# Tuning a minibinder against a Defluviitalea rubrerythrin-domain protein

The target is a rubrerythrin diiron-binding domain-containing protein from Defluviitalea.

Target sequence: MSRVTPYLFFNLINQRRSDIMGQNTYNSKEILKLAISMEEEGVQFYEALAQKTKGEVKEGLLSLAEDEKRHKKIFTKWYEDFDKEEDDYLFEESVDLFFRNYAKAKGFEKRASVPDSLEEAIDTGMETEKITIEYYKSLLDHVKSPADEILKKLIAEEEGHYNKLKSYKSNLKK

Starting minibinder: SRREMVARRLMSHMIMDLISVALMRRKLKKAGGEEAERLRKMIKVFEKSAKKLLKRIKEVLGL

Folding the sequences together gives this model.
């Protein structure tokens, strides 16, 4: 449980064998393809940073890369499920327009630039974890058991990642 | 850029929410009673989360 992301855990608990229906302009498969690419970039990002470090910092960065690999595996399995059958679920127009007009057009499927320094990379990771924590905490006020228990565990996991990165940053400045 | 990297990570979370909604809606088509009610509540939570993330992503990107 504590090693499973919130979305993986919810999906494992509630997942049924399911039929997938039709495609439209920007569909679940295309979004999943983007997600797989972004997780692979995350793996490459943390692994590249780990090669520039040693000891506990290196092991922590490799642990973060493993989290991204697990997310990639989940998205890949979902992609295979959607690929077997059509999906007729339509995302809200604002979401569809964002992916068509910004994510795809801006080339978010392409490799993002790696930060120039280890400190900048750690700062980027810390900001991401902080925003993720805030997002999960905002959901707590609107959910009840068992979803609140799952969110609390996820918040604790992300706080752990944030605190590790903060510790690594402190060691760099000394 | 740092803004782009943060936005990419937030988009990963938003995509998880969106796909979870899609999967729960497929389950909802076959569900009844308490299961259907639980799915409807969870769908609303994840839809609200995805909307918040999209707003935040746009802010990070300066849109």

All structures and binding effects here are computed, and none has been tested by experiment.

## Round 1: M16N

Q: The binder's M16, in helix 1, lies against the target's H71 and F75. What does M16N do?

A: Computed binding goes down, and the model cannot place the binder reliably. Short, polar asparagine is probably a poor match for these rings, so M16 stays.

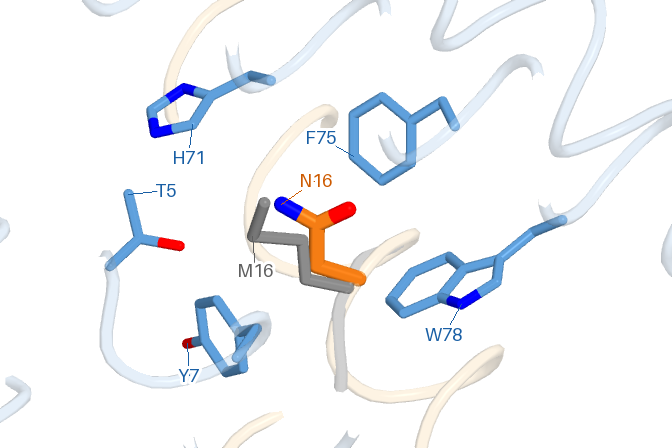
M16N, overlaid on the earlier pose near target H71, F75 and W78, with the old side chain gray, the new one orange and target residues blue. In every panel, a dashed line is a polar contact in that particular model; the text goes by what most predictions agree on, which may be fewer bonds.

## Round 2: S12L

Q: S12, in the binder's helix 1, hydrogen-bonds to target E39. How does S12L fare?

A: Predicted binding is essentially unchanged. Leucine touches target A35, M38, E39 and F75, but the extra packing may only offset the lost hydrogen bond. The starting design remains the running best.

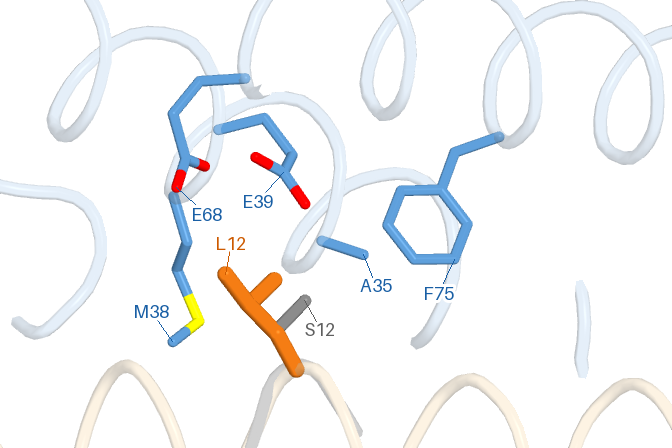
S12L among target A35, M38, E39 and F75.

## Round 3: M14V/R26D

Q: On binder helix 1, M14 contacts target F98 and F99, while R26 rests on target F82. What follows from M14V/R26D?

A: The pair is predicted to diminish binding, yields no dependable pose and is dropped. Valine may be too short for the phenylalanines, or aspartate may be repelled by the target's acidic loop beyond F82.

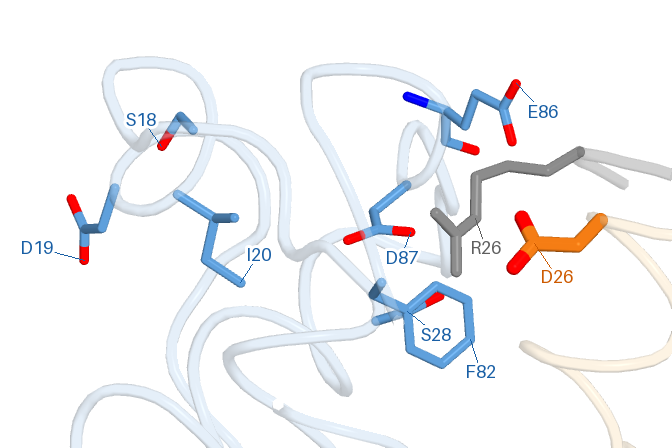
R26D near target F82, E86 and D87.

## Round 4: K58E

Q: The binder's K58, in helix 2, only grazes target F98. Does K58E matter?

A: Computed binding goes up, and this becomes the running best. E58 has no stable contact with the target, and the scattered gains and losses elsewhere offer no clear explanation.

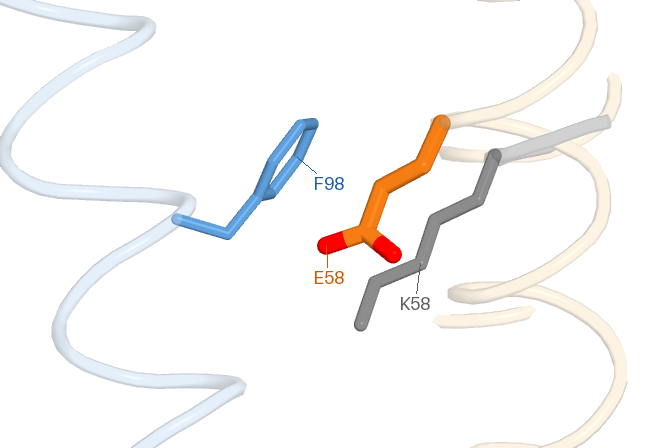
K58E beside target F98.

## Round 5: H13L

Q: H13, in binder helix 1, hydrogen-bonds to target T132 and leans against both it and Y135. What happens with H13L?

A: Predicted binding is greatly improved, making this the running best. Leucine gives up the hydrogen bond and settles against target I131 and Y135, while binder S12 picks up target F75. This largely nonpolar patch probably rewards leucine's fit more than a polar ring that is costly to remove from water.

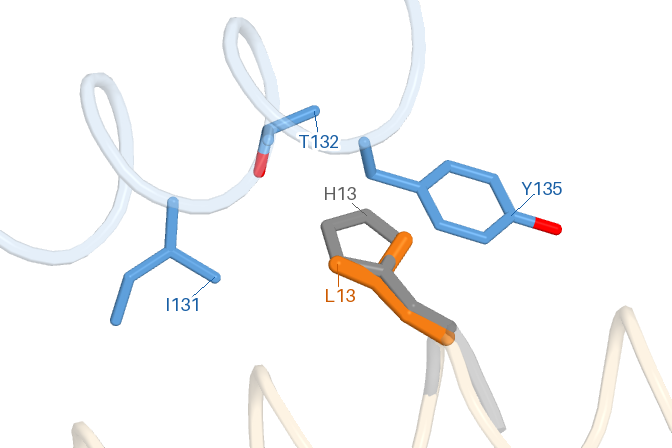
H13L with target I131, T132 and Y135.

## Round 6: L13I/R26K

Q: Binder L13 sits against target I131 and Y135, and R26 touches target F82 and hydrogen-bonds to the backbone of E86. What is the effect of L13I/R26K?

A: The variant is a far poorer predicted binder, with an uncertain pose, and is discarded. Isoleucine branches nearer the backbone and may fit badly where leucine fits well. Lysine also lacks arginine's flat, hydrogen-bonding tip, so either substitution could be responsible.

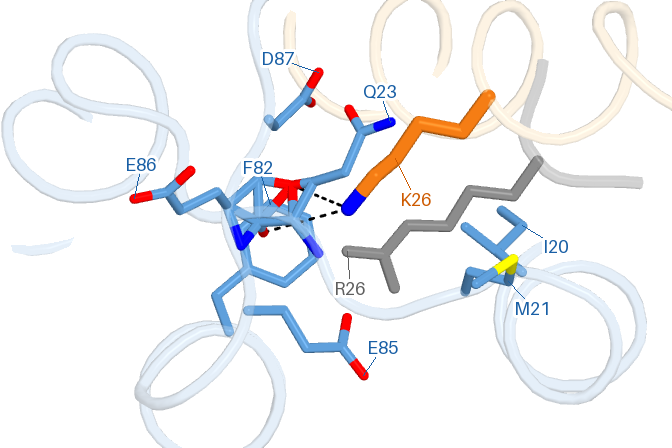
R26K near target F82, E85, E86 and D87.

## Round 7: R9K

Q: R9, on binder helix 1, forms a salt bridge with target E68, touches H71 and T128, and hydrogen-bonds to T132 and the T128 backbone. What does R9K do?

A: Predicted binding holds about level. Lysine loses the hydrogen bonds but keeps the salt bridge and lies along target T128 and I131, suggesting that a long, positive side chain is enough. R9 stays.

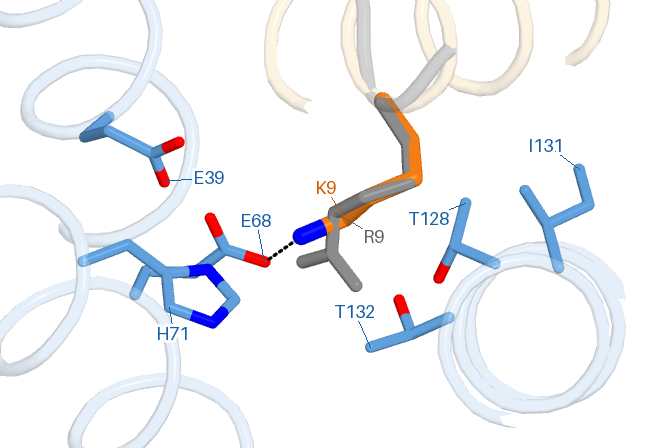
R9K with target E68, H71, T128, I131 and T132.

## Round 8: V21T/A22V

Q: In binder helix 1, V21 has no lasting target contact and A22 touches target F82. How does V21T/A22V compare?

A: The pair is predicted to boost binding and joins the running best. T21 stays clear of the target, V22 meets F82, and binder R8 gains contact with target M38. Valine may cover F82 more fully while threonine suits an exposed position, but neither substitution is tested alone.

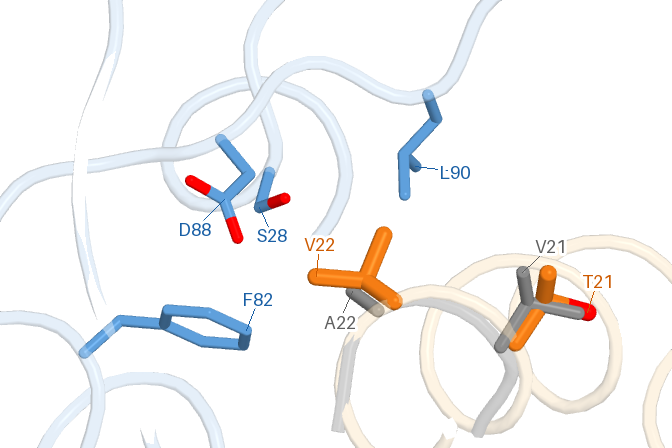
V21T/A22V near target S28, F82, D88 and L90.

## Round 9: K30S

Q: The binder's K30, in helix 1, makes no persistent contact with the target. What about K30S?

A: Computed binding hardly moves. Serine does not engage the target either, which likely explains the result. K30 is kept.

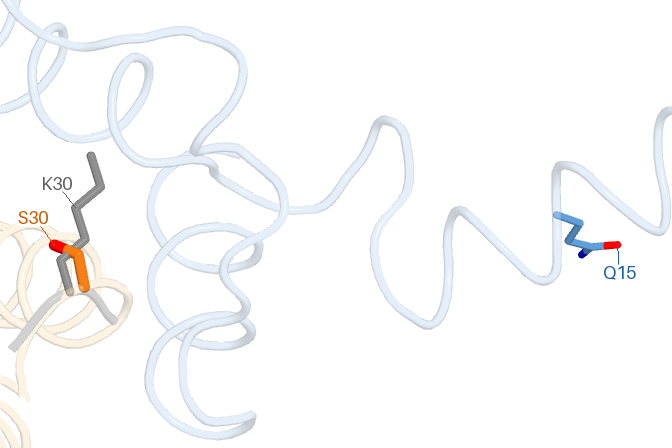
K30S with target Q15.

## Round 10: F46L

Q: F46, on binder helix 2, rests against target L139. What does F46L change?

A: Predicted binding is about the same. The smaller leucine only brushes L139, so that contact probably contributes little. The running best keeps F46.

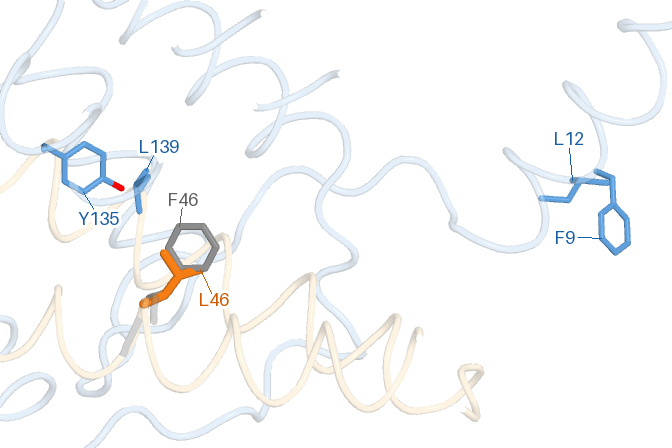
F46L near target Y135 and L139.

## Round 11: E4H

Q: Early in binder helix 1, E4 makes glancing contact with target F108. How does E4H fare?

A: There is no clear change in predicted binding, and E4 stays. Histidine meets F108 just as lightly, as might be expected at the rim of an interface.

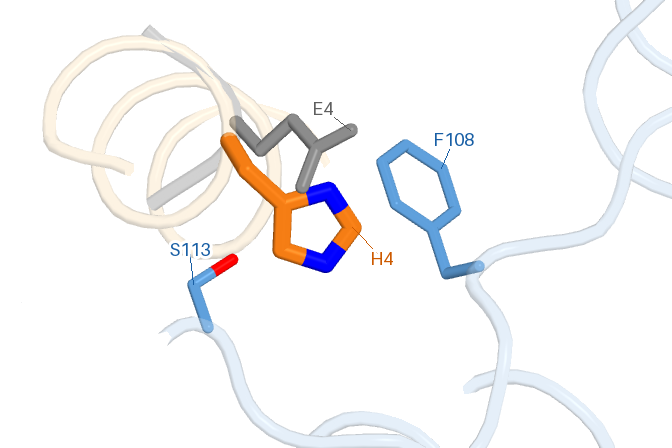
E4H near target F108 and S113.

## Round 12: V6Y

Q: Binder V6, in helix 1, lies against target E127. What happens with V6Y?

A: Computed binding goes down, so V6 remains. Tyrosine touches target I131 as well as E127, but binder R2 loses contact with target D123. The bulky ring may disturb how this end of the helix sits.

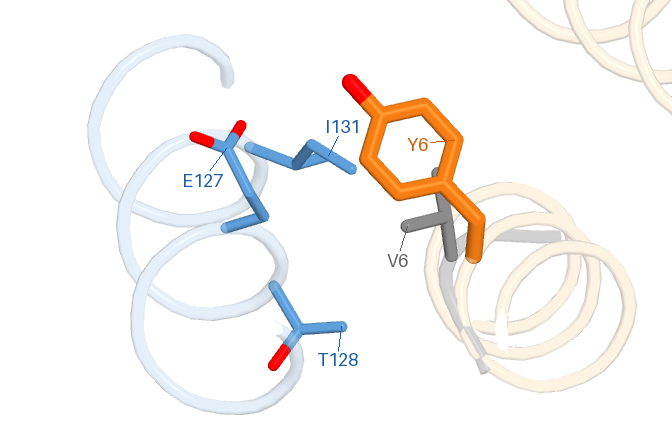
V6Y beside target E127, T128 and I131.

## Round 13: M14L/R26Y

Q: Binder M14 contacts target F98 and F99, and R26 touches target F82 while forming a salt bridge with E85. What is the result of M14L/R26Y?

A: Predicted binding is reduced, and the pair is set aside. L14 keeps target F99 but loses F98, while Y26 trades F82 and the salt bridge for contact with E86. Methionine's reach and arginine's charged tip may both matter, though their effects cannot be separated here.

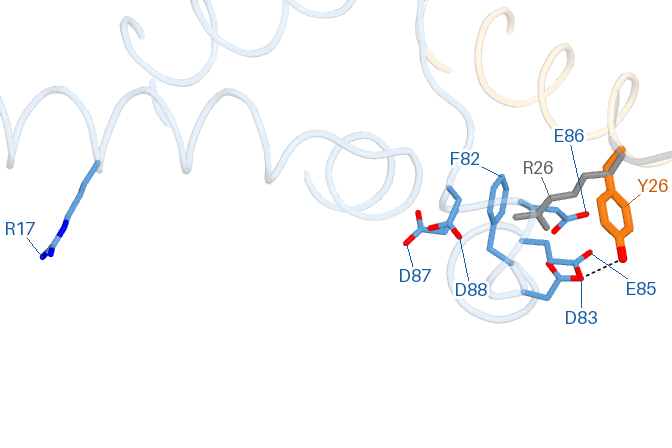
R26Y near target F82, E85 and E86.

## Round 14: M5K/D17M

Q: On binder helix 1, M5 nestles against target F45, Y46 and T124, and D17 touches and hydrogen-bonds to target Y135. What does M5K/D17M do?

A: This is a poorer predicted binder and is not carried forward. K5 retains target F45 and T124 but loses Y46. M17 touches target Y135 and L139 without the hydrogen bond, and binder L10 loses target I131. The cost could come from putting a charge in an aromatic patch, from the missing hydrogen bond, or from both.

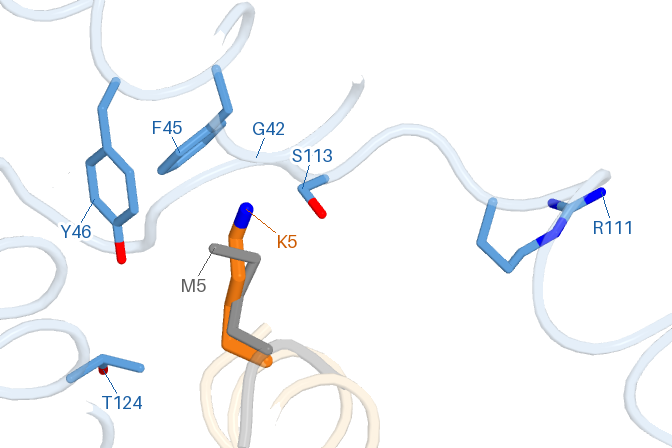
M5K with target F45, Y46 and T124.

## Round 15: R9K/L23V

Q: Binder R9 pairs with target E68 and contacts T128, I131 and T132, while L23, in helix 1, touches target W78 and F82. How does R9K/L23V compare?

A: Predicted binding is roughly unchanged, and the running best stands. K9 again keeps the E68 salt bridge, and V23 holds F82 but loses W78. New salt bridges from binder R2 to target D123 and binder R56 to target E134 may offset that loss.

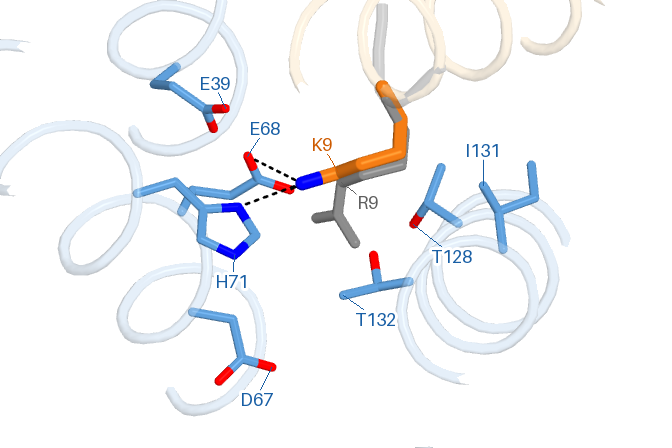
R9K near target E68, T128, I131 and T132.

## Round 16: V22K

Q: The binder's V22 rests on target F82. What follows from V22K?

A: Computed binding stays about where it was. Lysine touches target S28 and E86 as well as F82, and its hydrocarbon stem may stand in for valine. V22 is retained.

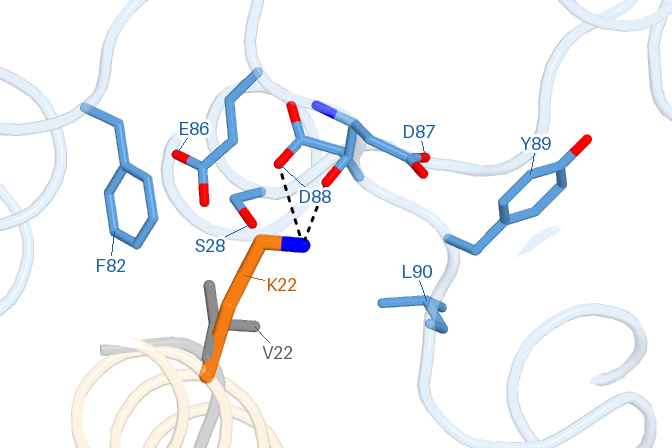
V22K with target S28, F82 and E86.

## Round 17: K29E

Q: K29, in helix 1 of the running best, has no consistent target partner. Does K29E make a difference?

A: Predicted binding is little changed, so K29 stays. E29 also lacks a partner. Binder R26 gains a salt bridge with target D87, while binder K51 and L54 lose target E92 and V95, and these shifts may cancel.

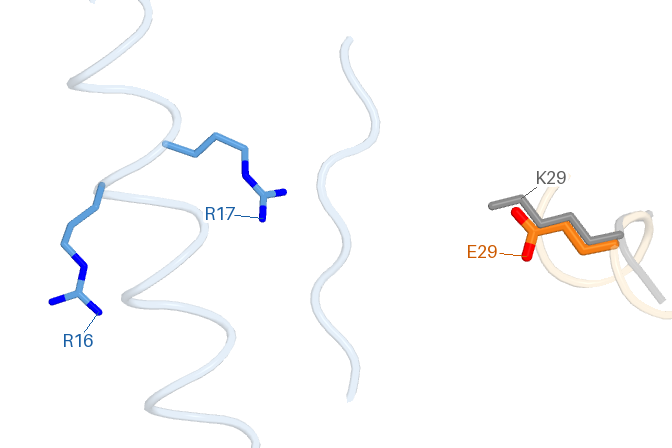
K29E with target R16 and R17.

## Round 18: V45E/R56F

Q: In binder helix 2, V45 lies against target H142, and R56 skims target I131 and E134. What does V45E/R56F do?

A: The pair is predicted to diminish binding sharply and is dropped. E45 only grazes target H142 and V143, while F56 leans on Y135. The binder shifts, and its M5, S12 and L13 lose target Y46, F75 and I131, respectively. Either the new charge or the new ring may be pulling helix 1 out of position.

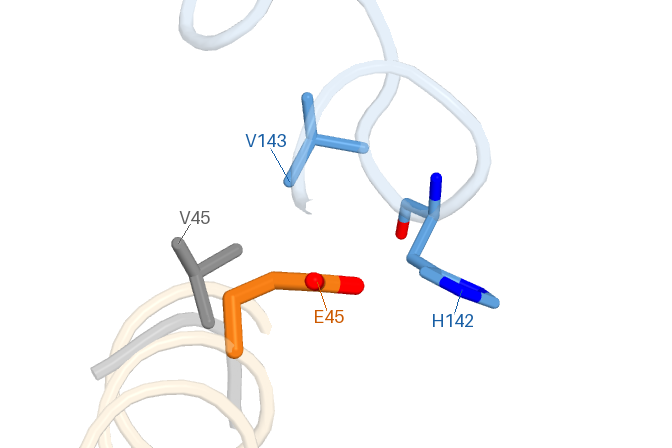
V45E near target H142 and V143, with the old binder overlaid on the new pose.

## The final design

The best design overall comes from round 8 and carries H13L/V21T/A22V/K58E. It is a far better predicted binder than the starting design, with a confidently modeled interface.

Final sequence: SRREMVARRLMSLMIMDLISTVLMRRKLKKAGGEEAERLRKMIKVFEKSAKKLLKRIEEVLGL

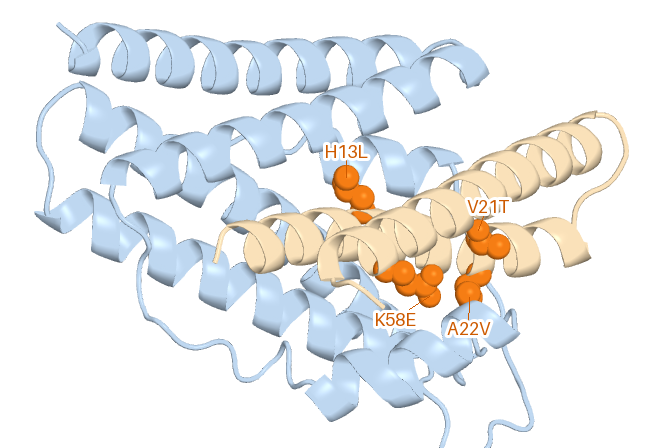
The whole final complex, with the target pale blue, the binder pale orange and side chains that differ from the start as orange spheres.

## What this target wants from a binder

The predictions favor a mostly nonpolar face on binder helix 1. M5 meets target F45 and Y46, while M11, M14, I15 and L18 gather around target F98 and F99. M16, I19 and L23 cover the surface formed by target F75, W78 and F82. Leucine at binder position 13, against target I131 and Y135, gives the largest predicted gain. Helix 2 adds L53 against target Y135, and L54 and I57 against F98.

Polar contacts complete the modeled interface. Binder R2, R8, R9 and R26 pair with target E127, E41, E68 and E85, respectively, and binder D17 hydrogen-bonds to target Y135. Lysine serves about as well as arginine at position 9. The predictions also favor E58 and the T21/V22 pair, for less evident reasons, and tolerate the substitutions tried at binder positions 4, 12, 29, 30 and 46.

They disfavor short, polar asparagine at binder position 16 and bulky tyrosine at position 6. They also suggest caution over replacing M5, L13, M14, D17, R26, V45 or R56, although the evidence there comes only from paired substitutions.